# A minibinder against the ribonuclease P protein of Ferroacidibacillus organovorans

A tyrosine on a β-strand lay within the binding site on the ribonuclease P protein component of Ferroacidibacillus organovorans, with phenylalanines on a nearby helix and lysines and arginines around them. Nothing here rests on measurement; all structures and effects were predicted.

Target sequence: MMMSVLTRMTLRGHRMRSNREFRFVFTRGRSQANKYYVLYVTPKQKSEPSKIGLSVSKKVGNAVIRNRVKRILREILRQRIPRFSEGYDIVIIARKDASAISFRESEAAIDALLKRIKLI

Starting minibinder, 67 residues: ETYRHKAFFLEAKSKEEAEELVREVARAQGFTDLDEIVAEMEKNDNGQYEVELKRGTNIVRIFVALQ

A model of the two together, with the target as the first chain:
């Protein structure tokens, strides 16, 4: 099965980096939170590629720890984005406690938020 | 547990102005430990200042981008 243009662009590192993009999602987006993560989402048209923004403050840990958290979140979202019915701009905020949990625990925590916000 | 999250995204010209904005938002949100809150403000990996305020499961997060 051919990968969609949307999924390919996300996998190629089209990442949210500008303050304007973050401000838009935080101002207009819907959110869900638990102990580990906060999820913000704004819908886009299906033909537009999803963008993923990550916010990981230094309270989460040193650079090695923060990079691990980012890698985990990117892989979780990479696996799920092709199954979304629309394009989305998504910001995930890692809370302090996110540094202490495994990939599988992070998956469960993110899936709970995605279900609550009705993306899955 | 159900968490409520509210984010403020502001702009400032300096760290000092960012600290003032964090105090103003924190006070408006009903927090009183303003010096401790400002002391917790740090840059994130996107270059924005960021601080989390919480009261139980109500979370307020403030982002301040430098111009």
């Amino acid at each position: 099965m051919m990968m969609s243009v949307l999924t390919r662009m996300t996998l190629r590192g089209h990442r949210m980096r500008s303050n304007r993009e973050f401000r838009f999602v935080f101002t207009r987006g819907r959110s869900q939170a638990n102990k580990y993560y906060v999820l913000y989402v704004t819908p886009k048209q299906k033909s537009e590629p999803s963008k993923i923004g990550l916010s990981v403050s230094k309270k989460v840990g040193n650079a090695v720890i923060r990079n691990r958290v980012k890698r985990i979140l990117r892989e979780i979202l990479r696996q799920r984005i092709p199954r979304f019915s629309e394009g989305y701009d998504i910001v995930i905020i890692a809370r302090k406690d996110a540094s202490a949990i495994s990939f599988r625990e992070s998956e469960a925590a993110i899936d709970a938020l995605l279900k609550r916000i009705k993306l899955i | 547990e159900t968490y409520r999250h509210k984010a403020f995204f502001l702009e400032a010209k300096s760290k000092e102005e960012a600290e003032e904005l964090v105090r103003e938002v924190a006070r408006a949100q009903g927090f009183t430990d303003l010096d401790e809150i400002v002391a917790e403000m740090e840059k994130n990996d996107n270059g924005q200042y960021e601080v989390e305020l919480k009261r139980g499961t109500n979370i307020v997060r403030i982002f301040v981008a430098l111009q």

The binder faced the target mainly with its four strands and their loops. Each design was made from the best one so far, called the working design, and compared with it. All swaps were in the binder.

Design 1. Variant A7F had a far lower predicted affinity than the starting binder. A7, on the first strand, had rested against target F26 and Y40, and its backbone had hydrogen-bonded to Y40. With phenylalanine there, the binder could not be placed reliably on the target. The likely reason was crowding, since a full ring had been put where a methyl group already reached the target's aromatic side chains. The swap was dropped.

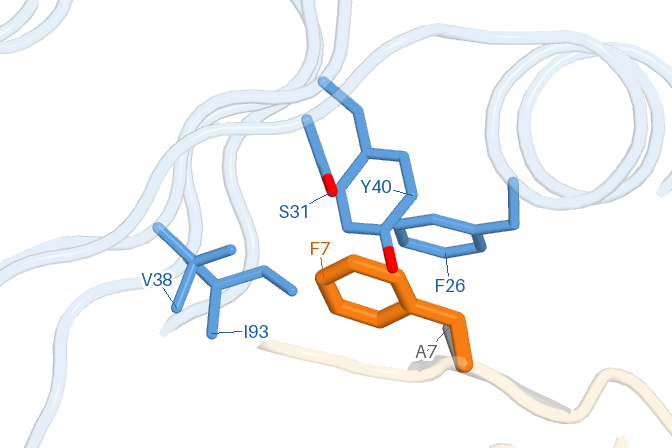
A7F laid onto the earlier design's pose near target F26, V38 and Y40, with the old side chain gray, the new one orange and target residues blue. In every panel, a dashed line is a polar contact in that particular model; some don't hold up in repeat predictions, and the text doesn't count them.

Design 2. The Y3W+K6M variant was predicted to perform much worse than the working design. Binder Y3 had lain along target A33, N34 and K35, and tryptophan kept those neighbours while also reaching target R95. Position 6 only grazed target Y40, whether as lysine or methionine. These contacts did not account for the loss, which could not be assigned to either swap. Neither was kept.

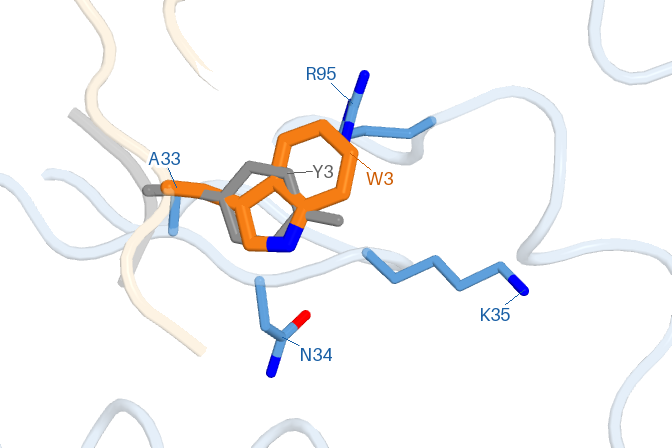
Y3W beside target A33, N34, K35 and R95.

Design 3. With E52D+L66D applied, contact with the target was expected to weaken. E52, on the third strand, had formed a salt bridge with target R95, whereas aspartate, one carbon shorter, found no lasting partner. Position 66 stayed at the fringe of target N19. Elsewhere, binder E42 lost its salt bridge to target K59, binder N44 its hydrogen bond to target S55, and binder D45 its close fit against target R66. Lost reach at position 52 was a plausible cause, though L66D may have contributed. Both were discarded.

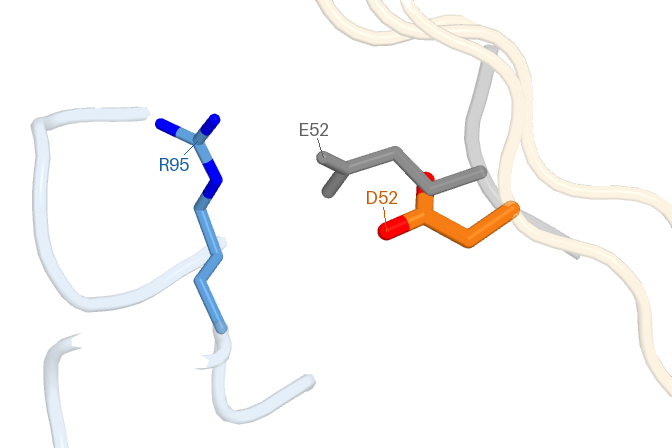
E52D and target R95.

Design 4. The F63I+A65M pair sharply reduced modelled affinity. From the fourth strand, F63 had spanned target F26, S55 and I93, but isoleucine reached only F26. Methionine at position 65 touched target N19 just as alanine had. Binder E50 gained contact with target S57, and binder A7 lost its fit against target Y40. The smaller, branched side chain at 63 probably left a largely hydrophobic patch underfilled, although the swaps were not tested separately. The working design stayed as it was.

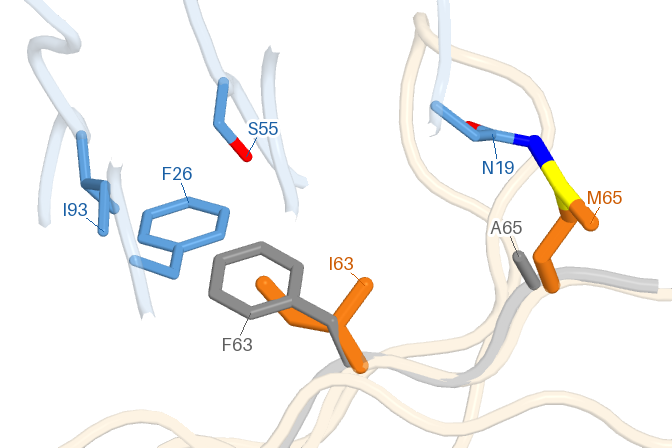
F63I+A65M with target N19, F26, S55 and I93.

Design 5. For variant E40D, predicted affinity was similar to that of the working design. E40, on the second helix, had both leaned on target K59 and formed a salt bridge with it. Aspartate gave up the close side-chain contact but held the bridge. A flexible lysine can adjust to a shorter acid, which may explain the tolerance. The swap was not adopted at this point.

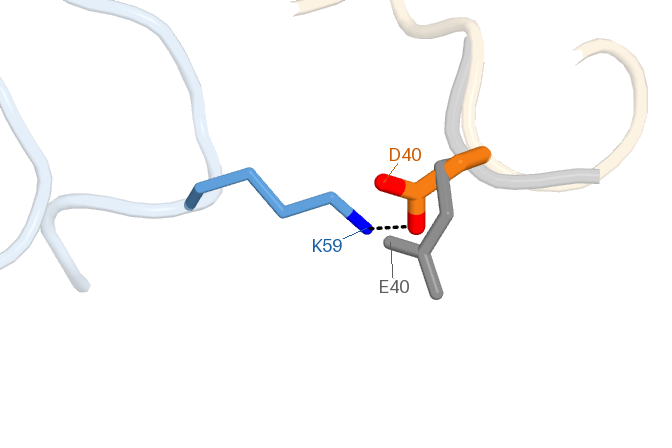
E40D beside target K59.

Design 6. In the predictions, the T2N variant performed on par with the working design. This loop residue near the N-terminus made only glancing contact with target R116, before and after the swap. A backbone hydrogen bond appeared elsewhere, between binder D45 and target V56, with no clear benefit. Exchanging small polar residues at the rim seemed to matter little, and T2 remained.

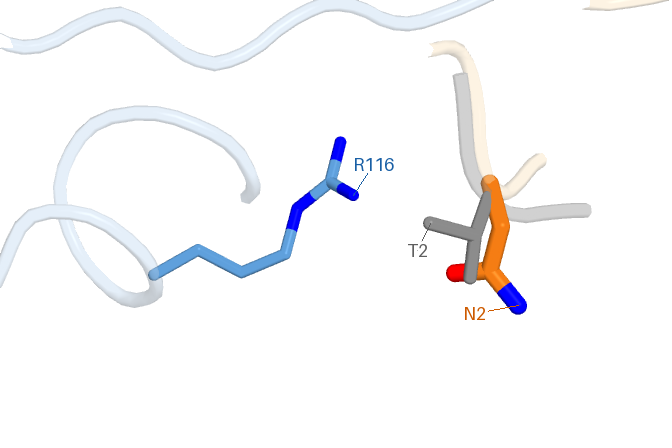
T2N near target R116.

Design 7. With Y3L+F9S applied, binding was expected to weaken greatly. Leucine at position 3 still touched target A33 and N34 but no longer K35. F9, on the first strand, had nestled among target N19, F22, R23 and F26, and serine kept only R23. Removing a ring from between the target's phenylalanines looked like the larger injury, but that was an inference from a double swap. Both aromatic residues were retained.

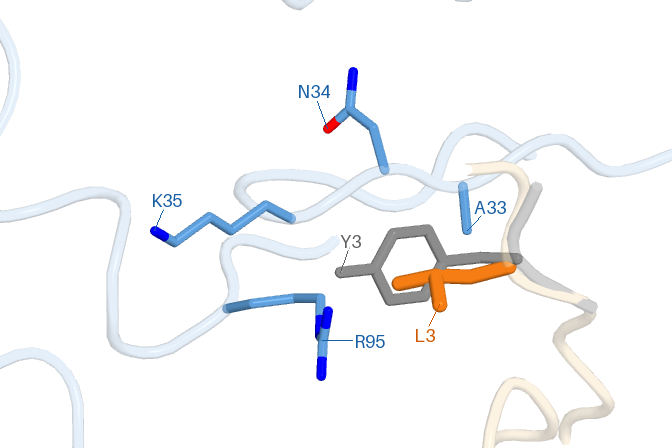
Y3L with target A33, N34, K35 and R95.

Design 8. The E52T swap caused a large drop in predicted affinity. Glutamate's salt bridge to target R95 gave way to a model with no dependable binding position. Threonine suits a strand, but it is short and uncharged. Together with design 3, this suggested that position 52 needed both the charge and the length of glutamate. The swap was rejected.

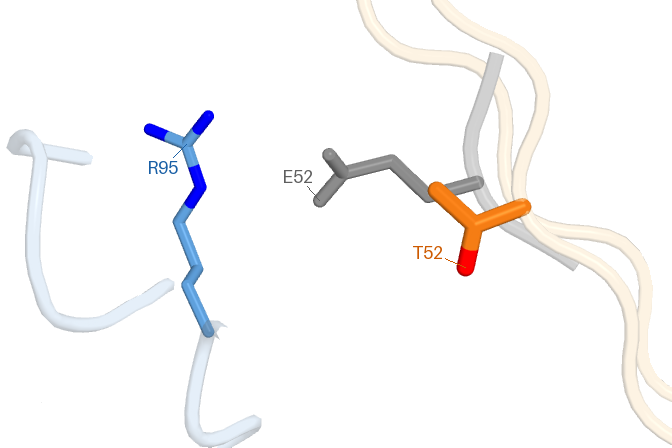
E52T near target R95.

Design 9. Variant E1Q+T2N+K43L had a higher predicted affinity than the working design. E1 had made no stable contact, while glutamine brushed target A33, N34 and R116, and binder N2 now hydrogen-bonded to R116. On the second strand, K43 had scarcely met target K58, whereas L43 formed a backbone-to-backbone hydrogen bond with it. Removing a positive charge beside that lysine may have let the chains approach. Binder H5, N44 and D45 gained contacts with target S31, S57 and V56 respectively, while the binder lost A7's fit against target Y40 and E42's salt bridge to target K59. T2N alone had been neutral, but no single swap could be credited. All three entered the working design.

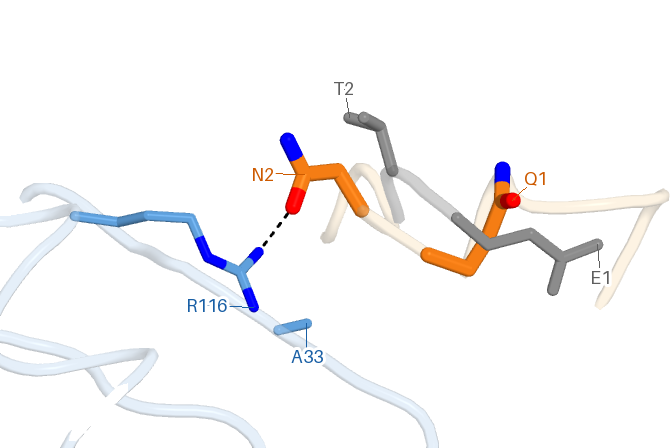
E1Q+T2N with target A33 and R116.

Design 10. The H5W+E50Q+F63Q variant was computed to perform far worse than the new working design. Binder H5 had lain against target V38 and Y40 and hydrogen-bonded to Y40 and S31. Binder E50 had hydrogen-bonded to target S55, and binder F63 had covered target F26 and I93. After the swaps, no trustworthy complex emerged. Extra bulk at 5, lost charge at 50 and a polar amide on the hydrophobic patch at 63 were all possible causes. None of the swaps was carried forward.

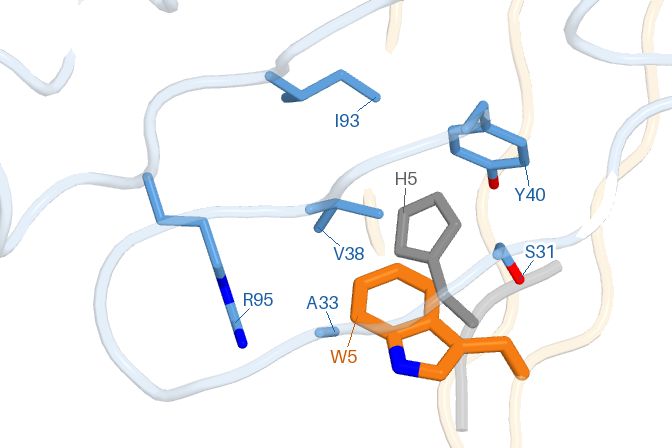
H5W among target S31, A33, V38, Y40, I93 and R95.

Design 11. With A7I applied, the interaction was expected to weaken. Isoleucine touched both target F26 and Y40, but the backbone hydrogen bond that alanine had made to Y40 disappeared. Binder H5 also lost its bond to target S31, while binder F63 regained contact with target S55. As with phenylalanine in design 1, the larger side chain probably kept the first strand from settling close to the target. Alanine stayed.

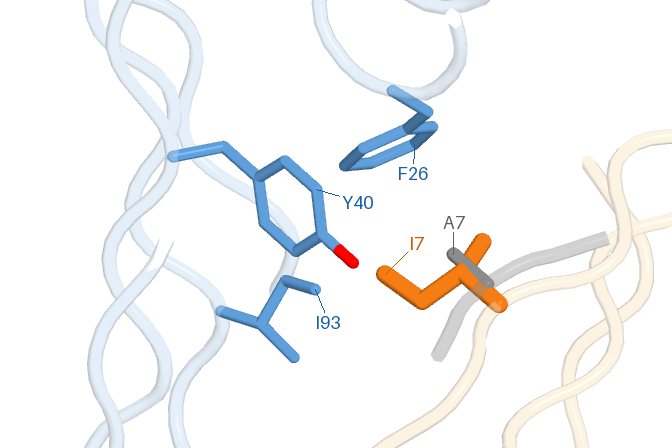
A7I with target F26, Y40 and I93.

Design 12. The E40D+K54Q pair was about neutral for predicted affinity. Binder D40 again kept the salt bridge to target K59 without lying closely against it. On the third strand, K54 had put a positive charge near target R95, and glutamine replaced that pairing with a hydrogen bond. The binder regained A7's contact with target Y40 and E42's bridge to target K59, and its D45 settled against target K70. However, binder L43 lost its backbone bond to target K58. The gains and losses may have cancelled, and the pair was not kept.

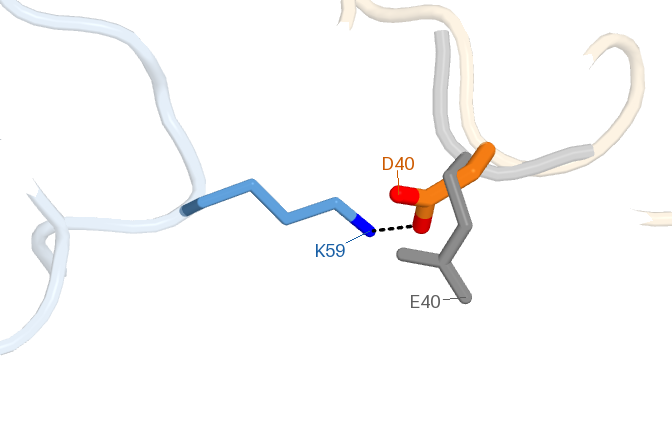
E40D and target K59.

Design 13. For variant E40D+I59L, predicted affinity was higher than for the working design. This time binder D40 kept both the salt bridge and the close contact with target K59. On the fourth strand, leucine rested on target R95 as isoleucine had. Binder A7, E50 and F63 added contacts with target Y40, S57 and S55 respectively, suggesting a snugger fit across the sheet. The earlier neutral results with E40D hinted at a role for leucine's different shape, but I59L was never tried alone. Both swaps joined the working design.

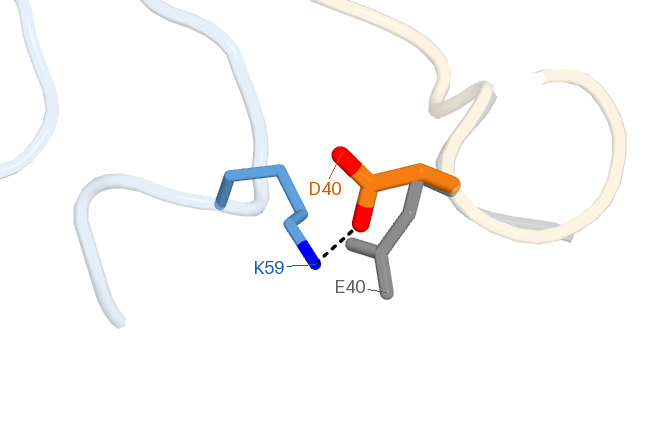
E40D next to target K59.

Design 14. The E50Q variant was predicted to perform worse than the working design. Glutamine, on the third strand, preserved the hydrogen bond to target S55 but not the contact with target S57. Binder L43 lost its backbone bond to target K58, and binder F63 drew away from target S55. Since the amide is nearly the size of the acid, the negative charge probably mattered, either for a stronger hydrogen bond or for attraction to this basic surface. Glutamate was retained.

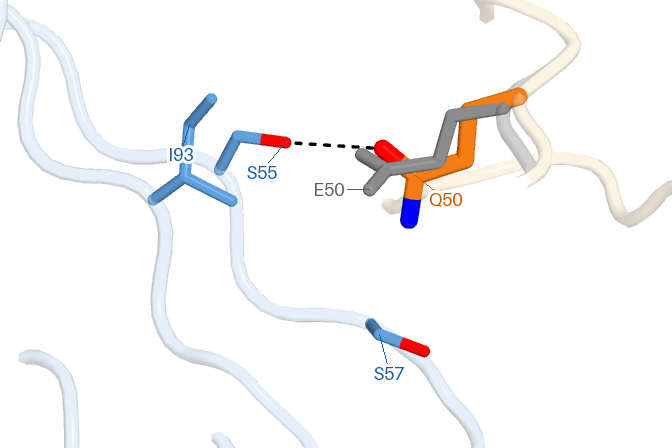
E50Q with target S55, S57 and I93.

Design 15. With N44M+E50W applied, binding was expected to become much weaker. Binder N44 and E50 had each hydrogen-bonded to target S55 and touched target S57. Methionine instead lay along target S55, V56 and S57, tryptophan met target I93, and both hydrogen bonds were gone. The binder shifted on the target. Its F9, E42 and D45 found new hydrogen bonds, but its N2 lost the bond to target R116 and its Y3 left target A33 and N34. Bulky, mostly nonpolar side chains seemed a poor match for these serines, though the swaps' separate effects were unknown. Both were dropped.

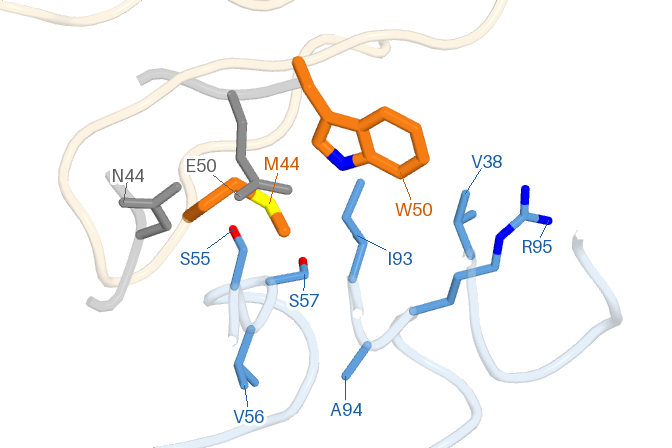
N44M+E50W near target S55, V56, S57 and I93.

Design 16. The D45S+K54W pair greatly reduced computed affinity. From the loop after the second strand, D45 had formed salt bridges with target R66 and K70 and a backbone bond with target V56. Binder K54 had sat near the like charge of target R95. The variant could not be positioned with any certainty. Serine could not replace the salt bridges, and tryptophan may have been too large where glutamine had been tolerated, so either swap could have been responsible. Neither was adopted.

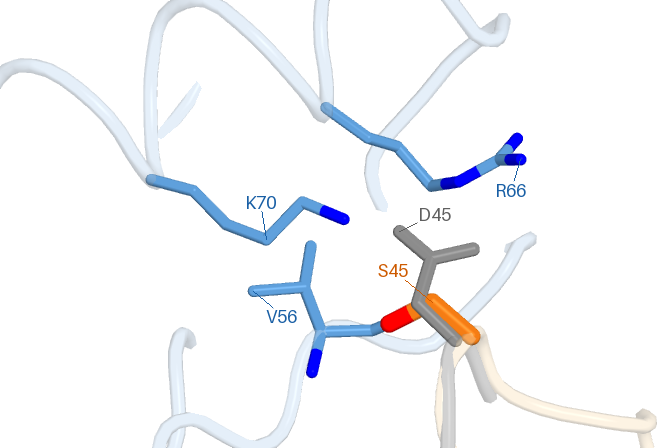
D45S laid onto the earlier design's pose, with target V56, R66 and K70.

Design 17. Variant R61T had a higher predicted affinity than the working design. R61, on the fourth strand, had rested on target I93 but carried its positive charge close to target R95. Threonine only skimmed I93 and removed that like-charge pairing. Binder H5 lost its bond to target S31, and binder E50 its contact with target S57. Because the design improved despite these losses, relief of repulsion was the likeliest explanation. The swap was kept.

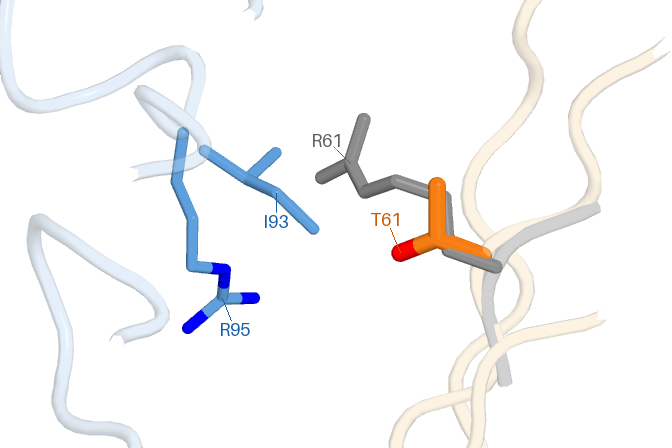
R61T with target I93 and R95.

Design 17 was the best overall, carrying E1Q+T2N+E40D+K43L+I59L+R61T. It was predicted to bind far better than the starting binder, and its interface was modelled with confidence.

Final sequence: QNYRHKAFFLEAKSKEEAEELVREVARAQGFTDLDEIVADMELNDNGQYEVELKRGTNLVTIFVALQ

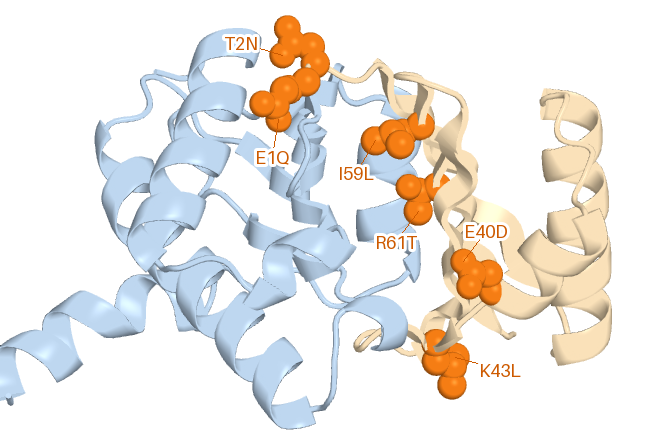
The final complex, with the target pale blue, the binder pale orange and the side chains that differ from the start as orange spheres.

## What the target wanted from a binder

The predictions favored a close-fitting hydrophobic centre. Binder position 7 did best as alanine, small enough to sit against target F26 and Y40 while its backbone bonded to Y40. Binder F9 lay against target F22 and F26, binder F63 covered target F26 and I93, and binder Y3 and H5 extended the interface over target A33, N34, V38 and Y40. Every design that replaced one of those rings fared much worse, though always with other swaps present.

Around that centre, the predictions favored acids facing the target's basic residues. These were a full-length glutamate at binder position 52 for target R95, aspartate at 45 for target R66 and K70, and either acid at 40 for target K59. Target S55 was best served by the hydrogen bonds of binder N44 and E50, with the charge at 50 intact. The best design also had leucine at binder positions 43 and 59, each introduced alongside other swaps.

The changes to avoid, by these predictions, were added bulk at binder position 7, a shorter side chain at 52, and large nonpolar residues facing the target's serines. Near target R95, a small neutral residue was favored over arginine at binder position 61, although removing the positive charge at binder position 54 brought no clear gain.